Side-chain edits in a minibinder against a MafI family immunity protein

The target is a MafI family immunity protein from Bacillales.

Target sequence: MYPNQSQNIIRIVKETSGMPKKDMDIIFELLDHNEWGVALEHLCSTIIEERIIIQRDVFEAIKKIGELMEMDPNIWSQLIHLIQ

Starting minibinder sequence: MSEEERKAYEEALKKYEEVRLNIEETAKLLEKVDSEEAKELKARLEEIKKQLDEAAEKLKKEPVQKNHYSLGKLLRRGAVTIGRGLGVVAEAAQ

The predicted pose of the binder on its target:
Amino acid sequence: MYPNQSQNIIRIVKETSGMPKKDMDIIFELLDHNEWGVALEHLCSTIIEERIIIQRDVFEAIKKIGELMEMDPNIWSQLIHLIQ
Amino acid sequence: MSEEERKAYEEALKKYEEVRLNIEETAKLLEKVDSEEAKELKARLEEIKKQLDEAAEKLKKEPVQKNHYSLGKLLRRGAVTIGRGLGVVAEAAQ
């Protein structure tokens, strides 16, 4: 599997200002149990729900992780509207 | 509300009811397993059920996209936690 993708998701979560603590905790728990796809979906959904403004390099990192895991692009596609 | 929006709303609430029922059934099975892991997973499922109920109520009151994302992420958390619970139950039955 992709253990460095877990570390990349953790880095994005810690660098994303405005992430609610409850959602950070859920993402970390999912990663601890090897649910990397569900963790990424949770991350993306939370960014959209909270309308968190992100930098392009954060968006590209999320997109790259999702593509490497062969996930549906619709998971991150709406994030493009939140890029500063 | 558009027809697509109404259909998405009805599908979300149907999925919520399905996952909620599966949480209750899995928690009942975990009660019969004498292990710390089973106790922890049962408690986690009860927490998720409460969060799902709150998210579903928000969606019913205001069926906007934000509340669809809120419910959806909890439905996915619920599904994976149900799977973990059923795994513990299956191992205990061996």

The structures and binding effects described here are all inferred by computation, and none has been measured.

The Arg44Lys mutant of the starting binder is predicted to bind more tightly. From the binder's second helix, either side chain rests against target Glu29 and forms a salt bridge with it, so the contacts do not explain the gain. This mutant becomes the baseline, the best design so far, on which the next edit is made and judged.

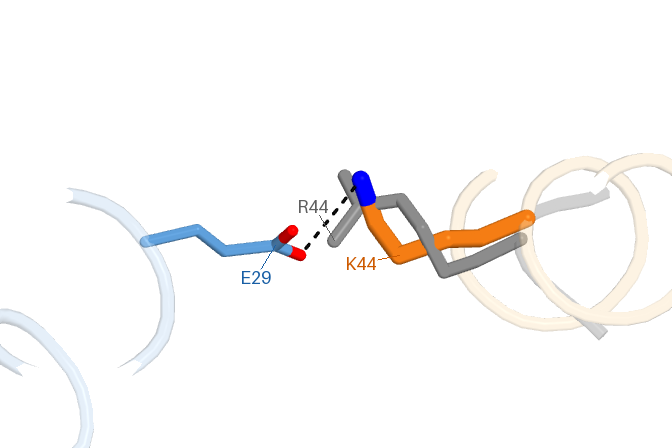
Arg44Lys beside target Glu29, with the old side chain in gray, the new one in orange and the target's residues in blue. Only one of the repeated predictions is pictured each time, with dashes for its possible hydrogen bonds; only those that persist from model to model count as bonds in the text.

Gln51Asp, also in the second helix, is predicted to boost binding. The glutamine has no lasting contact with the target, whereas the aspartate forms a salt bridge with target Lys22. The added charge pair probably accounts for the improvement, and Asp51 joins the baseline.

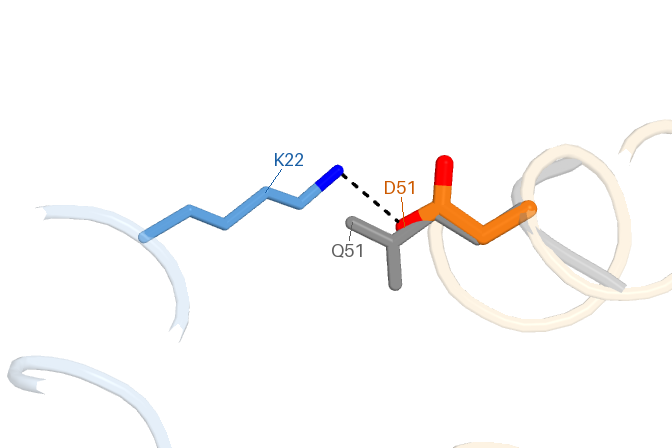
Gln51Asp with target Lys22.

With Arg84Lys, in the binder's third helix, predicted affinity is far lower. Lysine still lies against target His33 and hydrogen-bonds to it, but the salt bridge to target Glu29 disappears, as does the packing of binder Lys73 against target Thr46. Arginine's longer reach and broad guanidinium group seem necessary to engage His33 and Glu29 together. Arg84 stays.

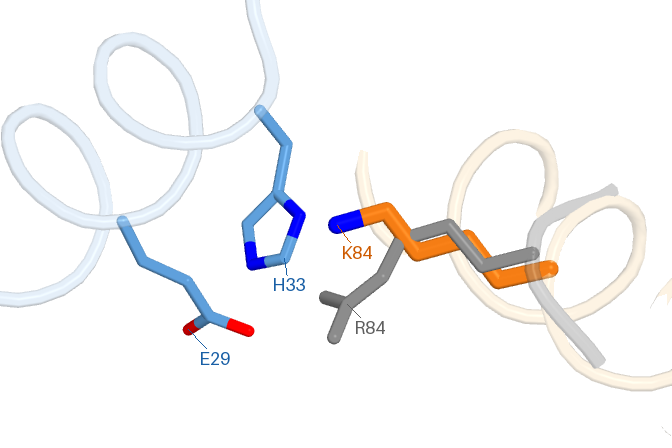
Arg84Lys with target Glu29 and His33.

The Lys44Tyr mutant is predicted to bind much more weakly. Tyrosine touches target Glu29 but cannot pair with its charge. Elsewhere, binder Arg77 loses its own salt bridge to Glu29, and binder Lys73 and Val80 lose their packing against target Thr46 and Leu30, respectively. Position 44 appears to need a flexible, positive side chain, and the baseline keeps lysine.

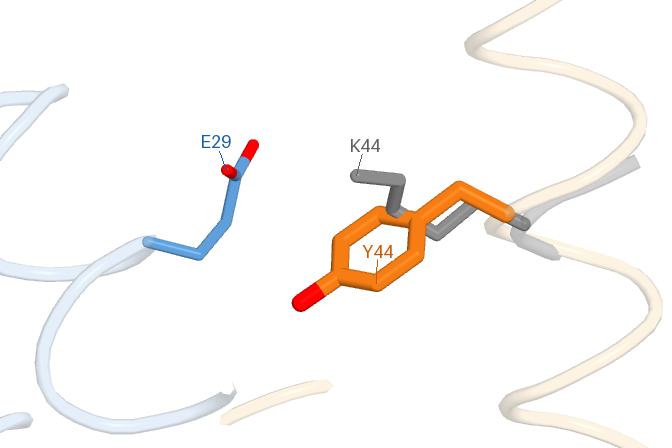
Lys44Tyr with target Glu29.

Arg76Leu, in the third helix, is predicted to diminish binding. Arginine lies along target Glu41, pairs with its charge and donates a hydrogen bond to target Ser45. Leucine preserves only the packing, which suggests that the polar interactions matter here. The edit is set aside.

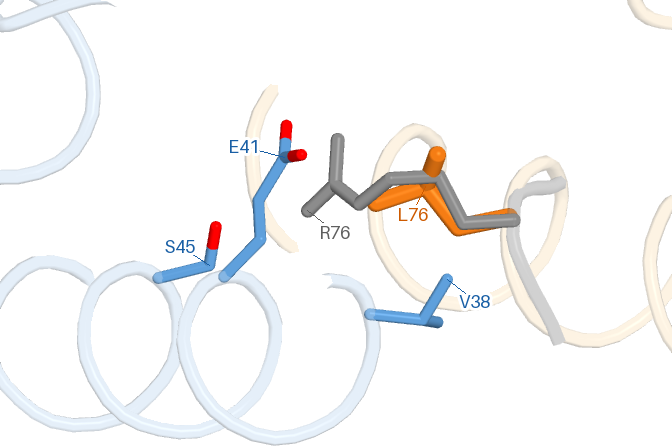
Arg76Leu with target Val38, Glu41 and Ser45.

For Tyr69Leu, in the same helix, predicted affinity is higher. Leucine keeps the tyrosine's contacts with target Ser45 and Ile48 and also meets target Glu49, while binder Gln65 gains a hydrogen bond to target Gln78. A compact aliphatic side chain may settle against this helical surface better than an aromatic ring does. Leu69 is carried forward.

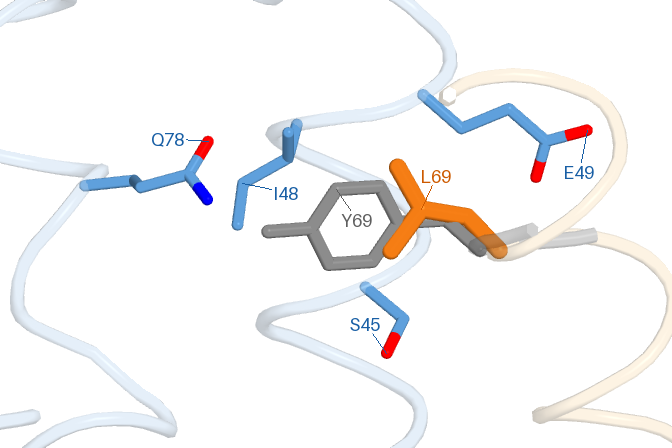
Tyr69Leu with target Ser45, Ile48, Glu49 and Gln78.

Lys73His is predicted to diminish binding sharply. In the baseline, this third-helix lysine forms salt bridges with target Asp23 and Glu49, fits against His42, Ser45 and Thr46, and hydrogen-bonds to Thr46. The mutant cannot be placed reliably on the target, so its contacts are unknown. Histidine, shorter and mostly uncharged, is presumably unable to sustain this network, and Lys73 remains.

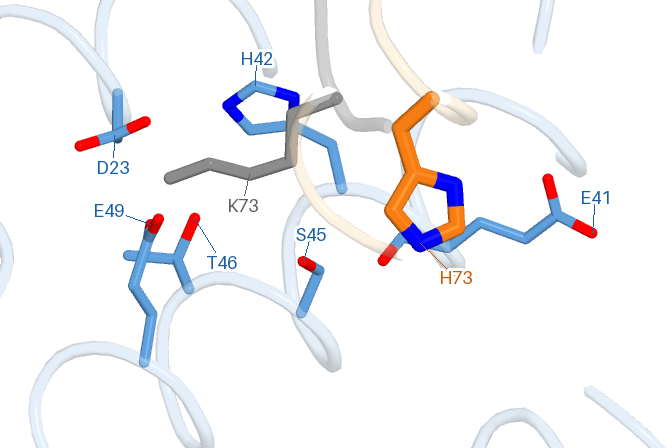
Lys73His with target Asp23, Glu41, His42, Ser45, Thr46 and Glu49.

The Arg76Gln mutant is predicted to bind more weakly. Glutamine contacts target Val38 and Glu41 and hydrogen-bonds to the latter, but gives up the salt bridge and the bond to target Ser45. Since leucine also falls short, the likely requirement is arginine's charge and reach, which a neutral polar group does not replace. Arg76 is retained.

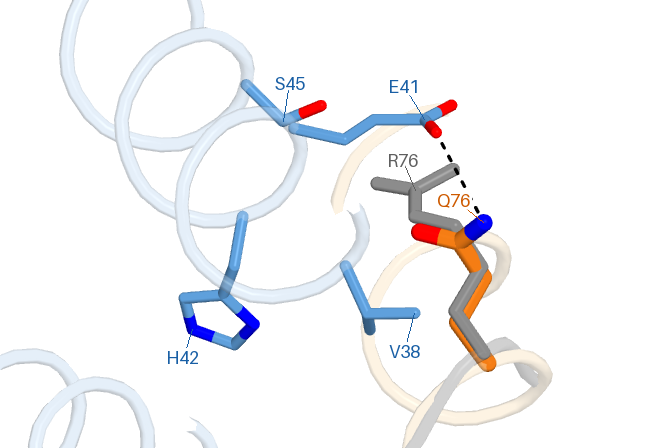
Arg76Gln with target Val38, Glu41, His42 and Ser45.

Leu69Thr gives a much lower predicted affinity. Threonine touches target Ser45 but no longer reaches Ile48 or Glu49, and the hydrogen bond between binder Gln65 and target Gln78 is lost. The short, branched side chain probably leaves this patch poorly covered, and the baseline is unchanged.

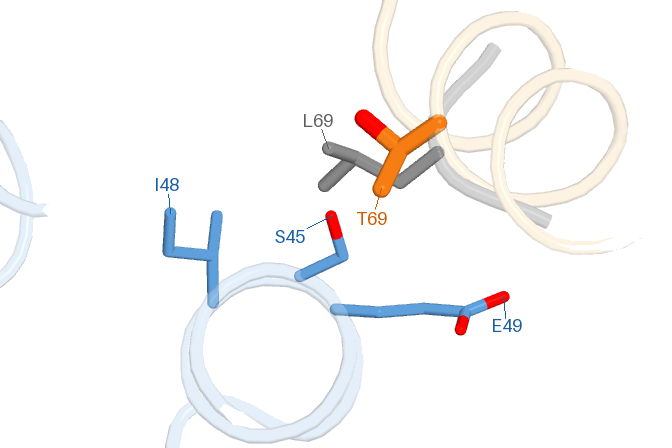
Leu69Thr with target Ser45, Ile48 and Glu49.

Arg77Glu, in the third helix, leaves predicted affinity about the same. Glutamate rests on target Ile26 as arginine does, although the salt bridge to target Glu29 is gone and binder Lys44 stops packing against that residue. Tolerance of a charge reversal suggests that this particular salt bridge contributes little. The baseline keeps Arg77.

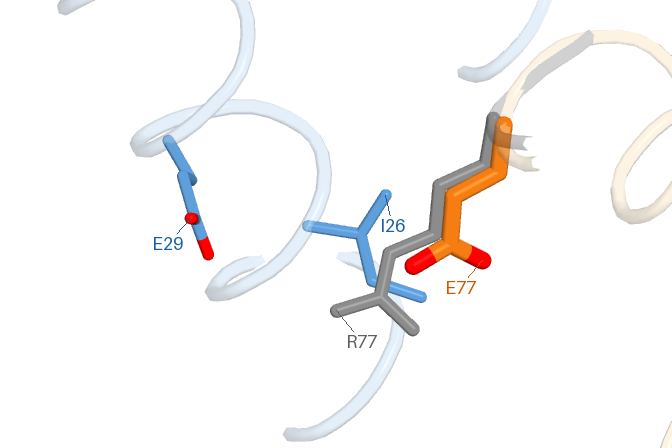
Arg77Glu with target Ile26 and Glu29.

With Leu69Asn, the binder is predicted to bind far more weakly. Where leucine spans target Ser45, Ile48 and Glu49, asparagine only grazes Ile48, and binder Gln65 again loses its bond to target Gln78. As with threonine, a small polar side chain seems to offer too little nonpolar surface. Leu69 stays.

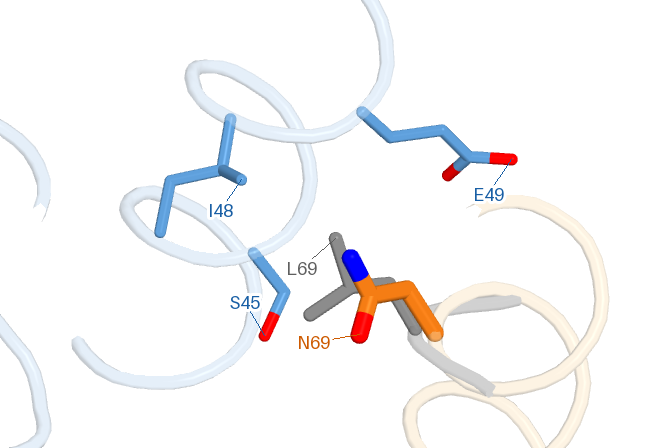
Leu69Asn with target Ser45, Ile48 and Glu49.

Gln65His, in the third helix, makes no appreciable difference to predicted binding. Histidine preserves the hydrogen bond to target Gln78 and also leans against that residue. The extra contact brings no evident benefit, and the edit is not adopted.

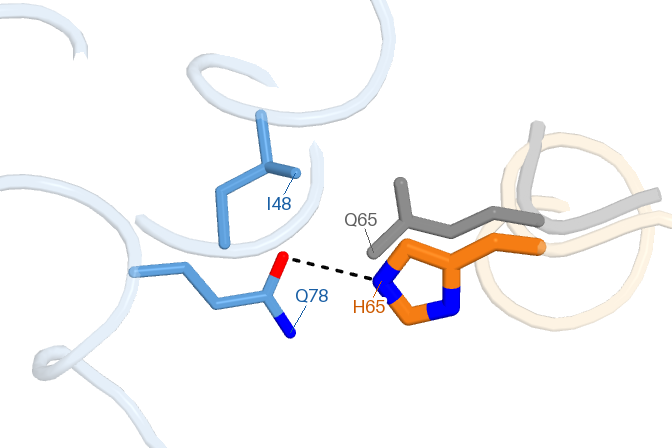
Gln65His with target Ile48 and Gln78.

The Arg77Tyr mutant is predicted to bind more tightly. Tyrosine keeps the contact with target Ile26, extends across Glu29 and Leu30, and exchanges the salt bridge to Glu29 for a hydrogen bond. Taken with the neutral result for glutamate, this implies that covering the partly hydrophobic patch counts for more than charge at this position. Tyr77 enters the baseline.

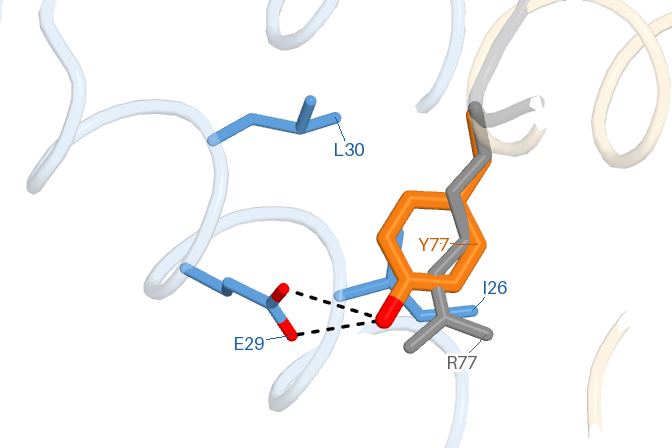
Arg77Tyr with target Ile26, Glu29 and Leu30.

After Gln65Met, predicted affinity is essentially unchanged. Methionine forfeits the hydrogen bond to target Gln78 and finds no stable contact in its place. That bond therefore looks dispensable, and the effects at binder position 69 more probably arise from that residue's own packing. Gln65 is kept.

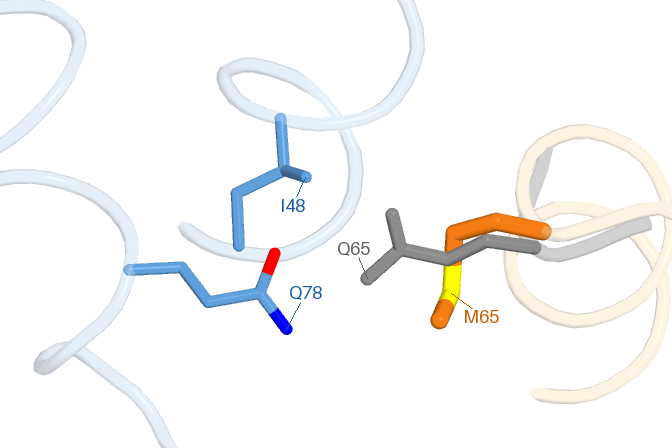
Gln65Met with target Ile48 and Gln78.

The Ser70Lys mutant is predicted to bind about as well as the baseline. On the third helix, serine hydrogen-bonds to target Glu49, while lysine simply lies against it without forming a salt bridge. Placing a positive charge beside an acidic residue evidently does not guarantee a gain. Ser70 remains.

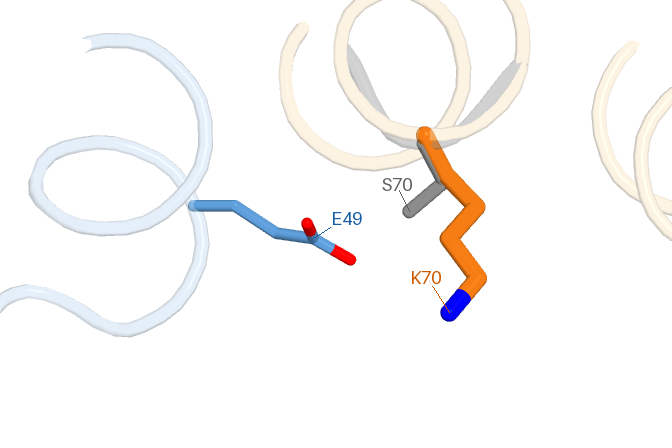
Ser70Lys with target Glu49.

Lys73Ser lowers predicted affinity. Serine touches target Glu41 and hydrogen-bonds to His42 and Ser45, but the salt bridges to target Asp23 and Glu49 vanish and the binder shifts position. Target Glu49 now pairs with binder Lys58 instead of Lys66 and loses contact with binder Leu69. Binder Lys66 comes close to the like charge of target Arg51, and binder Gln65 trades its hydrogen bond to target Gln78 for packing. The new contacts apparently fail to make up for the lysine's network, and the edit is dropped.

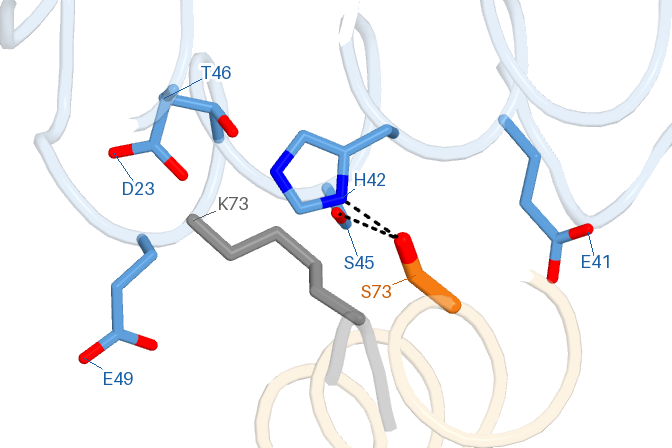
Lys73Ser with target Asp23, Glu41, His42, Ser45, Thr46 and Glu49.

The best design of the series carries Arg44Lys, Gln51Asp, Tyr69Leu and Arg77Tyr. It is predicted to bind far more tightly than the starting binder, and its interface is modelled with confidence.

Final sequence: MSEEERKAYEEALKKYEEVRLNIEETAKLLEKVDSEEAKELKAKLEEIKKDLDEAAEKLKKEPVQKNHLSLGKLLRYGAVTIGRGLGVVAEAAQ

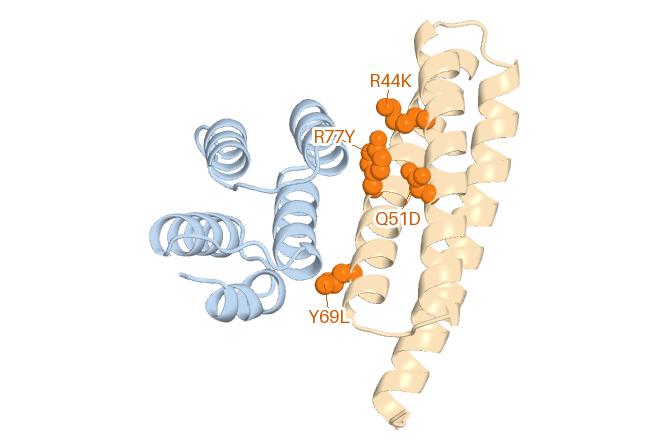
The whole final complex, with the target in pale blue, the binder in pale orange and the side chains that differ from the start as orange spheres.

Against this target, the predictions favor a third helix with long, positive side chains placed to meet particular acidic residues: Lys73 for target Asp23 and Glu49, Arg76 for target Glu41, and Arg84 for target Glu29 along with His33. The second helix complements these with Lys44 opposite target Glu29 and a negative Asp51 opposite target Lys22. Other sites appear to reward packing, with aliphatic Leu69 against target Ser45, Ile48 and Glu49, and aromatic Tyr77 across target Ile26, Glu29 and Leu30.

Binder positions 65 and 70 tolerate the replacements tried, while Lys66 and Val80 contact the target but are untested. The predictions argue against neutral replacements at 73 and 76, tyrosine at 44, lysine in place of arginine at 84, and small polar side chains at 69.